User: What chemical problem does this site pose for an antibody? The target is a bacterial DUF192 domain-containing protein, and the binder is an Fv, a paired heavy and light variable domain. Residues are numbered sequentially along each chain.
Target: MSRAERVFGPGPHTLTCDGRAVAPVAVAETSATRGKGLSGTDRVEGALWITRCPSVHMVGMRYPIDVAVVDRDGVVLLVKTIKPWTGGTWFRRHASATVEAPAGAMASWGVVPGSRLAVDRSRAHASGEDR
Starting antibody: VH: EVQLVESGGGLIQPGGSLRLSCAASGLTVSNNYMSWVRQAPGKGLEWVSVIQLNGGTYYADSVKGRFTISRDNSKNTLYLQMNSLRAEDTAVYYCARVKDGWLSWGQGTLVTVSS VL: DIQMTQSPSSLSASVGDRVTITCQASQDILDMLNWYQQKPGKAPKLLIYDATKLHTGVPSRFSGSGSGTDFTFTISSLQPEDIATYYCQQGWEISLTFGQGTRLEIK

The predicted pose of the binder on its target:
Amino acid sequence: MSRAERVFGPGPHTLTCDGRAVAPVAVAETSATRGKGLSGTDRVEGALWITRCPSVHMVGMRYPIDVAVVDRDGVVLLVKTIKPWTGGTWFRRHASATVEAPAGAMASWGVVPGSRLAVDRSRAHASGEDR
Amino acid sequence: EVQLVESGGGLIQPGGSLRLSCAASGLTVSNNYMSWVRQAPGKGLEWVSVIQLNGGTYYADSVKGRFTISRDNSKNTLYLQMNSLRAEDTAVYYCARVKDGWLSWGQGTLVTVSS
Amino acid sequence: DIQMTQSPSSLSASVGDRVTITCQASQDILDMLNWYQQKPGKAPKLLIYDATKLHTGVPSRFSGSGSGTDFTFTISSLQPEDIATYYCQQGWEISLTFGQGTRLEIK
């Protein structure tokens, strides 16, 4: 029996690249959501911003993703497409957060090292919701 | 030098069980994604199962619930336990190491399921 | 699961001919597409990984191209030892599906 597709997202906020809205984004801020990330899902819609994330690994992943590692100002230090076959854990100096997205998405959004990524919590769905 | 040597194939009746082994040398089974792929006589390649580094297992729908992939790290050996065998399970079974999504293959072992 | 549709299912060509085989994925897989050669009675052998990259020791007459959903495998000048069945395989997700194969014969 095949199981139903588990899709992560879309999140309630907006990811911006150099001020341009590029995708919906969810923010993982608790130790539970930060630890889980995208594991156990079959694909991601939009992006996942993982706060206080000094390491990148693909344990439990079933599909490839794009990863952007940003400093505390949201400046991209690194962008990579990472396949699920990659094991191990990496740490990044100066990393404040890790942004995960569908494989190929960072390129389509124009995200490169030096881009400034940010989470915009003020979009239309947020009238009254984030107060 | 990496070598994967499958064994345990043979003739079995429908409904029977069989365990395949894949002895590895030149690599550590627990440090690699390991897979089984089969090929029915005169037919194409069909992925069967994979075991991830963390021990997580995944199966093709055609074998789910009947086949179990496992490993024994002390023997550096991959296994495929096949239960409730059917005629359509007749195939050469290949052990493979997955690297960056592509396969390094053993030479295969033949399983024939026939009454 | 990602379905891989390979074409043609068989073909005949003469030594020296240019041979082309195509493969289509049911979804965008970027460049995560691999090509194998399988000779009768033998295990498959990797020729090309990630759509375009030759595996170590593979002759330069073999090449691959494409991205997204449409991929092409080419033998620039067919040699007698290239008689085999060729398979594409997606390397995107952990359920590693294959095309149905293309049987290549020499006229």

Advisor: The site mixes greasy and charged surface. Target Trp85 offers a broad aromatic face, with Pro84 beside it and Pro64 nearby, while target Lys83 and Arg62 bring positive charges that need partners. Glycines and Ala103 add small, flat patches. A binder must cover the tryptophan and answer the cations without crowding either. Everything here is computed, structures and outcomes alike: each effect is a structure prediction model's judgment of the interface, and no experiment has confirmed it.

User: Trial 1 is light p.Glu93Asp, in the third light-chain loop. Glu93 only grazes target Arg62 and Trp85. What does a shorter acid do?

Advisor: The variant scores level with the parent sequence, which stays as it was. Asp93 makes the same light contact with Arg62 and Trp85. Charge is kept and only length changes, which probably explains the small effect.

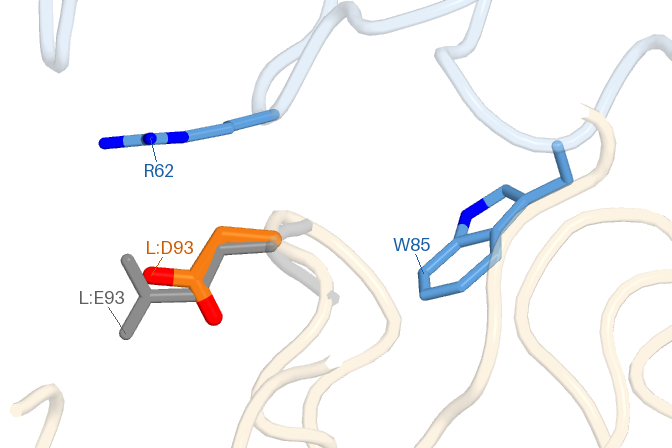
Light p.Glu93Asp near target Arg62 and Trp85, with the old side chain in gray, the new one in orange and the target in blue. The close-ups each come from a single predicted structure, whose polar contacts are dashed; a bond that most other predictions lack is treated as absent in the text.

User: Trial 2 is light p.Glu93Ile, at the same position. Now the acid gives way to a greasy, uncharged side chain.

Advisor: No real change is predicted, and Glu93 stays. Ile93 lightly touches Arg62, Tyr63 and Trp85 of the target. Since the negative charge can go without a computed penalty, it probably contributes little here.

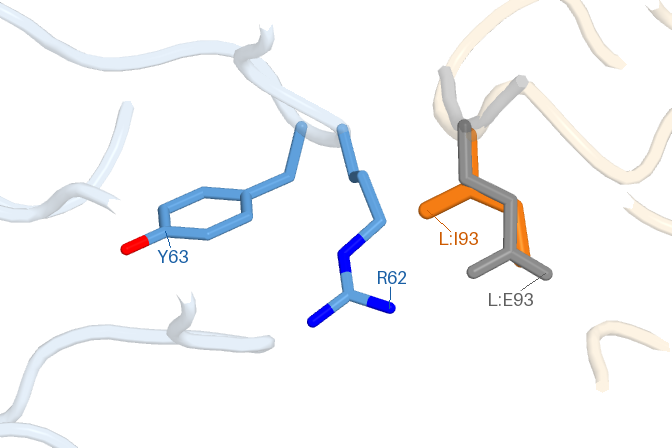
Light p.Glu93Ile beside target Arg62 and Tyr63.

User: Trial 3 is heavy p.Tyr33Phe, in the first heavy-chain loop. Tyr33 lies against target Pro84 and Trp85, and its side chain hydrogen-bonds to the backbone of Pro84. The substitution removes just the hydroxyl.

Advisor: Predicted binding is stronger, so Phe33 joins the parent sequence. The ring still rests on Trp85, the hydrogen bond is gone, and heavy Leu53 now meets target Gly87. A likely reason is that a less polar ring suits this greasy surface, enough to outweigh the lost bond.

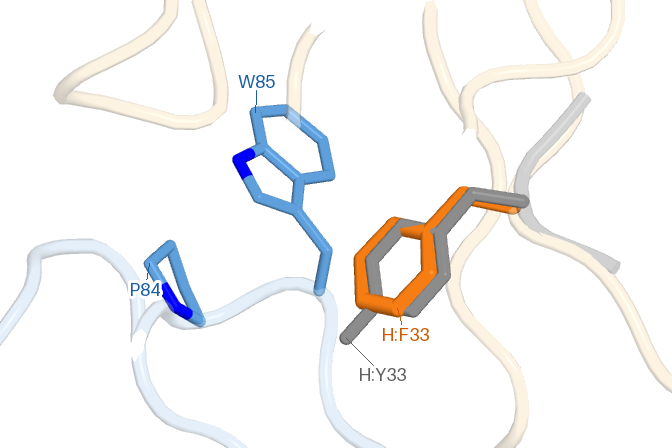
Heavy p.Tyr33Phe facing target Pro84 and Trp85.

User: Trial 4 is heavy p.Tyr59Phe/heavy p.Val98Ala. Tyr59, in the second heavy loop, has no steady contact with the target. Val98, in the third, sits against Trp85.

Advisor: The pair scores about even with the parent sequence, and neither substitution is kept. Phe59 still has no steady contact, and Ala98 makes only a slight one with Trp85. The smaller side chain at 98 seems to cost little, though the two changes were not separated.

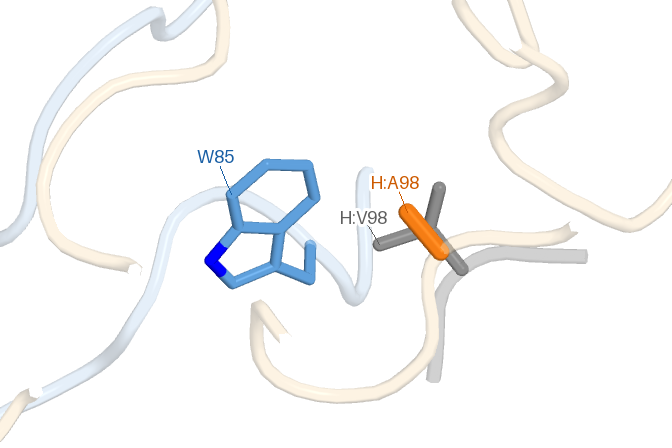
Heavy p.Val98Ala next to target Trp85.

User: Trial 5 is light p.Asp50Arg, in the second light loop. Asp50 forms a salt bridge with target Lys83. What follows when its charge is reversed?

Advisor: The substitution is expected to hurt badly, and Asp50 remains. The model cannot place Arg50 reliably, so its contacts can't be read. The probable cause is simple: a positive side chain replaces the negative partner of a lysine.

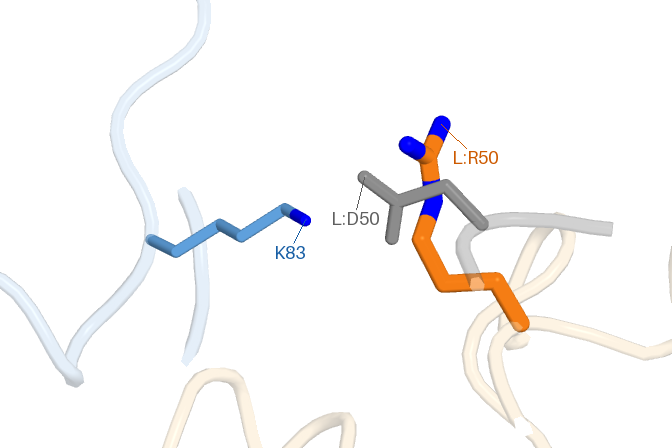
Light p.Asp50Arg close to target Lys83.

User: Trial 6 is light p.Leu96Ile, at the end of the third light loop. Leu96 lies against Trp85. The substitution keeps the size and greasiness but moves the branch point.

Advisor: By the model, the variant is neither more nor less likely to bind, so Leu96 is retained. Ile96 keeps the contact with Trp85. The two side chains are alike enough that this is unsurprising.

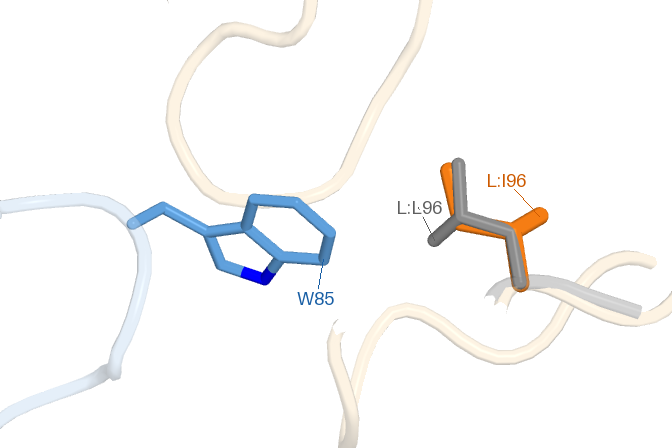
Light p.Leu96Ile against target Trp85.

User: Trial 7 is light p.Ile94Trp. Ile94 touches target Arg62, Pro84 and Trp85, and its backbone hydrogen-bonds with the backbone of Arg62. Tryptophan offers far more surface.

Advisor: The variant scores below the parent sequence, and Ile94 stays. Trp94 keeps all of those contacts, and heavy Tyr58 gains a hydrogen bond to target Arg3. However, heavy Gln52 loses its bond to the Met61 backbone, and heavy Asn54 loses its contact with Val59. The larger side chain may disturb the heavy chain's fit.

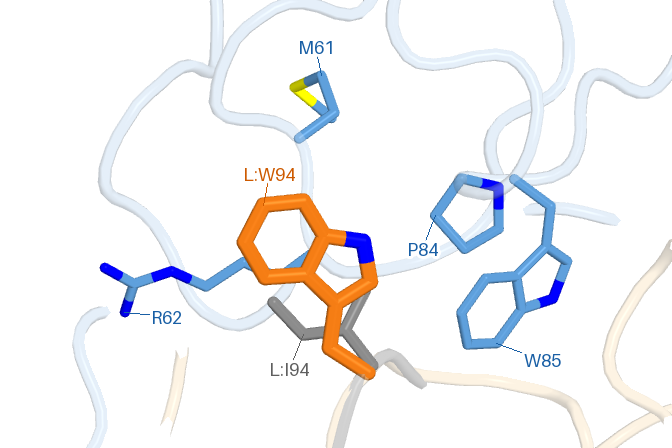
Light p.Ile94Trp among target Met61, Arg62, Pro84 and Trp85.

User: Trial 8 is heavy p.Val98Asn. Val98 rests on Trp85, and here a polar side chain of similar size takes over.

Advisor: Predicted binding is essentially unchanged, and Val98 is kept. Asn98 also rests on Trp85. Taken with the alanine result, this suggests that the spot is not demanding about polarity or size, at least among small side chains.

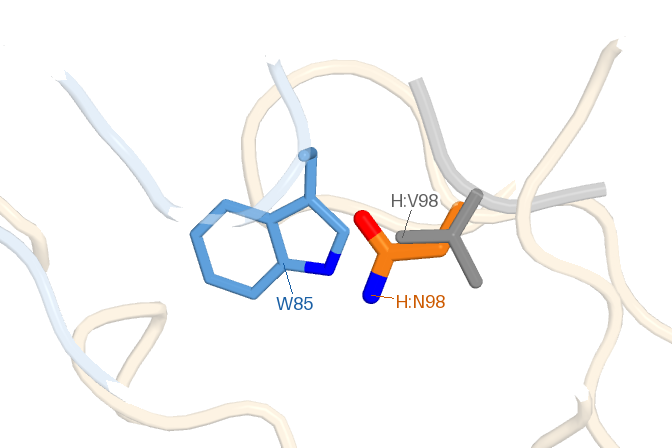
Heavy p.Val98Asn beside target Trp85.

User: Trial 9 is heavy p.Gly101Phe/light p.Trp92Tyr. Gly101, in the third heavy loop, makes slight contact with Trp85. Trp92, in the third light loop, covers target Pro64 and Ala103.

Advisor: The pair is computed to be strongly unfavorable, and both original residues stay. Neither new side chain is placed with confidence, so the contacts give no explanation. A bulky ring replacing a glycine is a plausible suspect, but the blame can't be divided between the two.

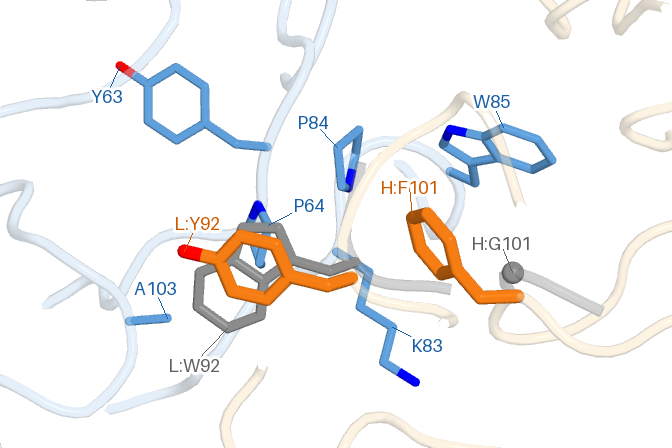
Light p.Trp92Tyr and heavy p.Gly101Phe around target Tyr63, Pro64, Lys83, Pro84, Trp85 and Ala103.

User: Trial 10 is heavy p.Gly101Asn, by itself. The same glycine, with its slight contact to Trp85, gets a modest polar side chain.

Advisor: The substitution is expected to hurt, so Gly101 remains. Asn101 does gain contact with Lys83 and Trp85, but elsewhere light Leu30 loses Gly104, and the backbone of light Gly91 loses its hydrogen bond to Trp85. Added bulk at this position probably displaces more than it contributes.

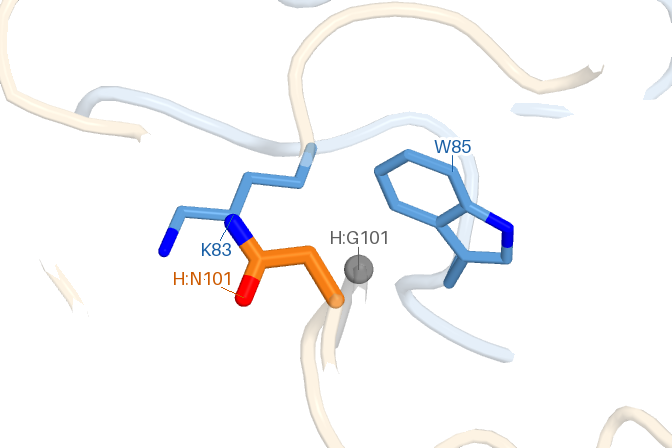
Heavy p.Gly101Asn near target Lys83 and Trp85.

User: Trial 11 is heavy p.Tyr58Asp/light p.Glu93Phe. Tyr58, in the second heavy loop, lies along target Arg62 and hydrogen-bonds to it. Glu93 touches Arg62 and Trp85 only lightly. An acid arrives on one chain as another leaves the other.

Advisor: This variant is more likely to bind, by the model, and both substitutions enter the parent sequence. Asp58 forms a salt bridge with Arg62, Phe93 rests on Tyr63, and heavy Asp61 gains hydrogen bonds to target Ser2. Several contacts vanish: those of heavy Gln52 with Met61, heavy Leu53 with Gly87, and the light Gly91 backbone with Trp85. Opposite charges at Arg62 offer a reasonable explanation, but the two changes were never tested apart.

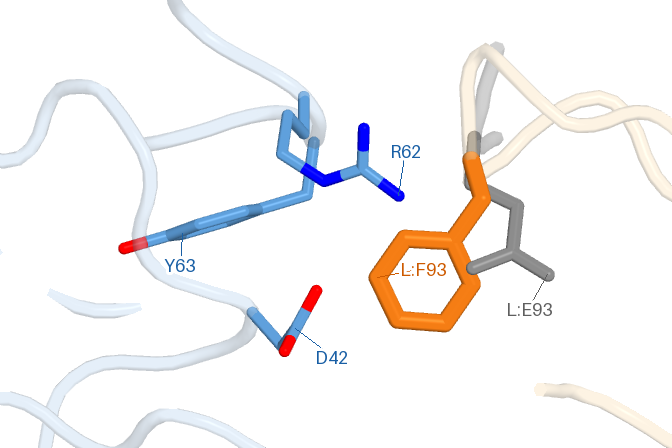
Light p.Glu93Phe near target Asp42, Arg62 and Tyr63.

User: Trial 12 is light p.Ser95Leu. Ser95 has no steady contact with the target, and a larger, greasy side chain takes its place.

Advisor: The variant scores above the parent sequence, and Leu95 is carried forward. Its own contact with Arg3 and Arg62 is slight. Around it, light Phe93 shifts from Tyr63 to Arg62, the Gly91 backbone regains its bond to Trp85, and heavy Asp61 loses Ser2. The direct contacts don't fully explain the gain; an indirect effect on the loop is possible.

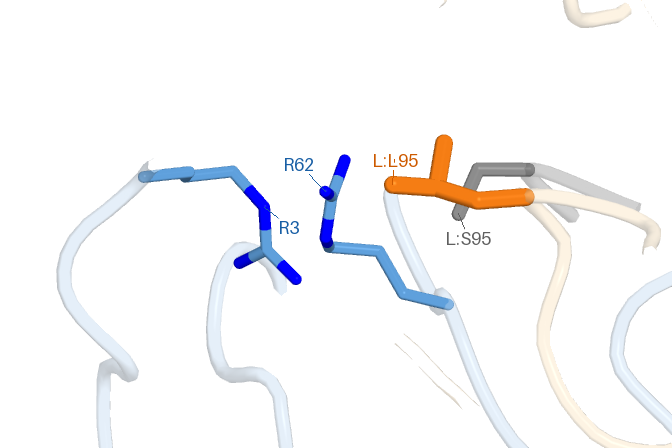
Light p.Ser95Leu by target Arg3 and Arg62.

User: Trial 13 is light p.Asp50Leu. Asp50 still holds its salt bridge with Lys83, and this time the charge is removed rather than reversed.

Advisor: Predicted binding is weaker, and Asp50 stays. Leu50 only brushes Lys83, and light Leu30 loses its contact with Gly104. The lysine is probably left without a charged partner here. That fits the arginine result, where reversal came out worse still against its own parent.

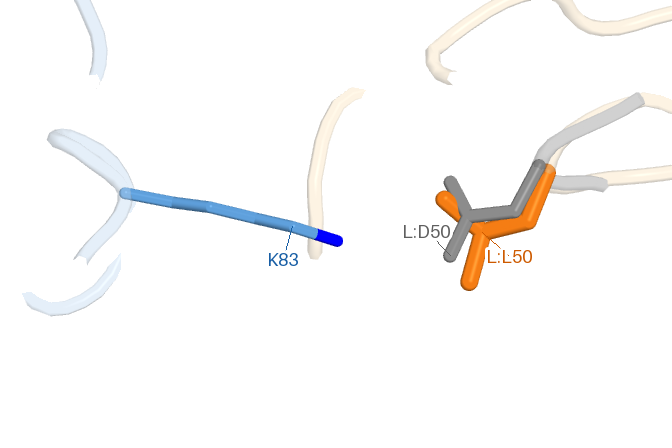
Light p.Asp50Leu opposite target Lys83.

User: Trial 14 is light p.Gly91Arg/light p.Trp92Tyr. The backbone of Gly91 hydrogen-bonds to Trp85, and Trp92 covers Pro64 and Ala103.

Advisor: The pair is computed to be unfavorable, and neither substitution is kept. Arg91 lies against Lys83 and bonds to the Pro84 backbone, while Tyr92 keeps Pro64 but not Ala103. Heavy Val50 and Asp100 gain contacts with Trp85, yet heavy Phe33 loses Pro84, and light Leu30 loses Ala103 and Gly104. Placing a positive charge near Lys83 is a likely liability, though the smaller ring at 92 may share the blame.

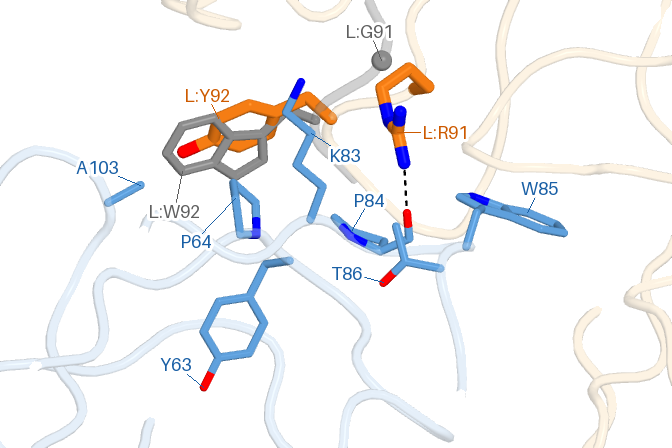
Light p.Trp92Tyr and light p.Gly91Arg around target Tyr63, Pro64, Lys83, Pro84, Trp85, Thr86 and Ala103.

User: Trial 15 is light p.Leu95Met. Leu95 lightly touches Arg3 and Arg62, and methionine is a more flexible greasy alternative.

Advisor: The two score alike, so Leu95 stays. Met95 makes the same slight contacts, and heavy Asp61 regains a hydrogen bond to Ser2. Both side chains are greasy and similar in size, which may be all that matters here.

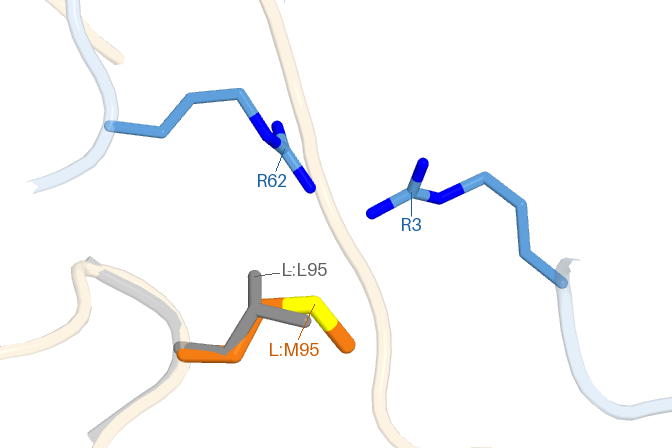
Light p.Leu95Met near target Arg3 and Arg62.

User: Trial 16 is light p.Leu96Ile, now retested in the updated parent sequence. Leu96 still lies against Trp85.

Advisor: Again the model sees no meaningful difference, and Leu96 is retained. Ile96 keeps the Trp85 contact, as it does in the earlier background. Either branched aliphatic side chain appears to serve.

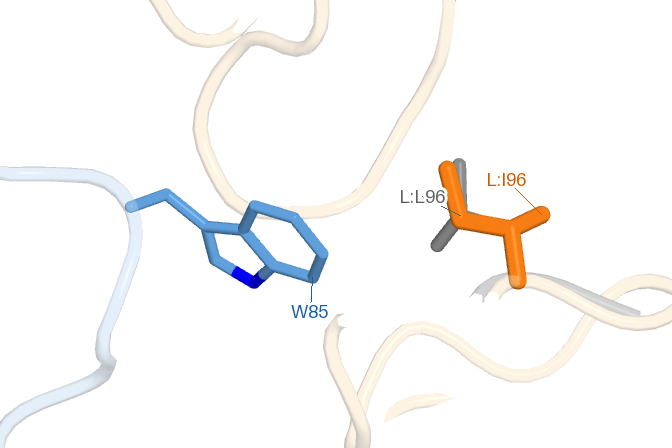
Light p.Leu96Ile against target Trp85, in the updated parent sequence.

User: Which design is the overall best, and what does it contain?

Advisor: It is the parent sequence as it stands after trial 12, with heavy Phe33 and Asp58 and light Phe93 and Leu95. By the model, it is far more likely to bind than the starting antibody.
Final antibody: VH: EVQLVESGGGLIQPGGSLRLSCAASGLTVSNNFMSWVRQAPGKGLEWVSVIQLNGGTDYADSVKGRFTISRDNSKNTLYLQMNSLRAEDTAVYYCARVKDGWLSWGQGTLVTVSS VL: DIQMTQSPSSLSASVGDRVTITCQASQDILDMLNWYQQKPGKAPKLLIYDATKLHTGVPSRFSGSGSGTDFTFTISSLQPEDIATYYCQQGWFILLTFGQGTRLEIK

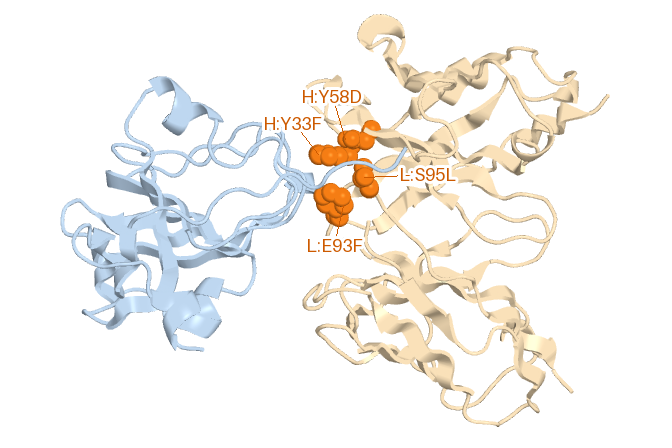
The whole final complex, with the target in pale blue, the binder in pale orange, and the side chains that differ from the start as orange spheres.

User: So what does this target want from a binder?

Advisor: The predictions favor a greasy cover over Trp85 with acids set around it. Heavy position 33 favors phenylalanine over tyrosine. Light 96 accepts leucine or isoleucine, and light 94 favors isoleucine over the bulkier tryptophan. Heavy 98 also meets Trp85 but tolerates valine or asparagine, and alanine in a paired test.

The cations want negative partners. Light Asp50 answers Lys83, and both losing and reversing its charge are predicted to hurt. In the final model, heavy Asp100 also forms a salt bridge with Lys83, though no trial substitutes it. Heavy Asp58 pairs with Arg62, while light Phe93 lies against Arg3, Asp42 and Arg62; those two arrived together, so their shares of the gain are unknown. At light 93, aspartate and isoleucine changed nothing in the earlier background. Light 95 favors leucine or methionine, with leucine scoring above serine for reasons the contacts only partly show.

What should be avoided is bulk at heavy Gly101, where asparagine alone is unfavorable and phenylalanine appears in a strongly unfavorable pair. Added positive charge near Lys83 also looks risky, most clearly at light 50. Keeping light Trp92 over Pro64 and Ala103 is the cautious choice: tyrosine appears there only in unfavorable pairs, so its own effect remains unsettled.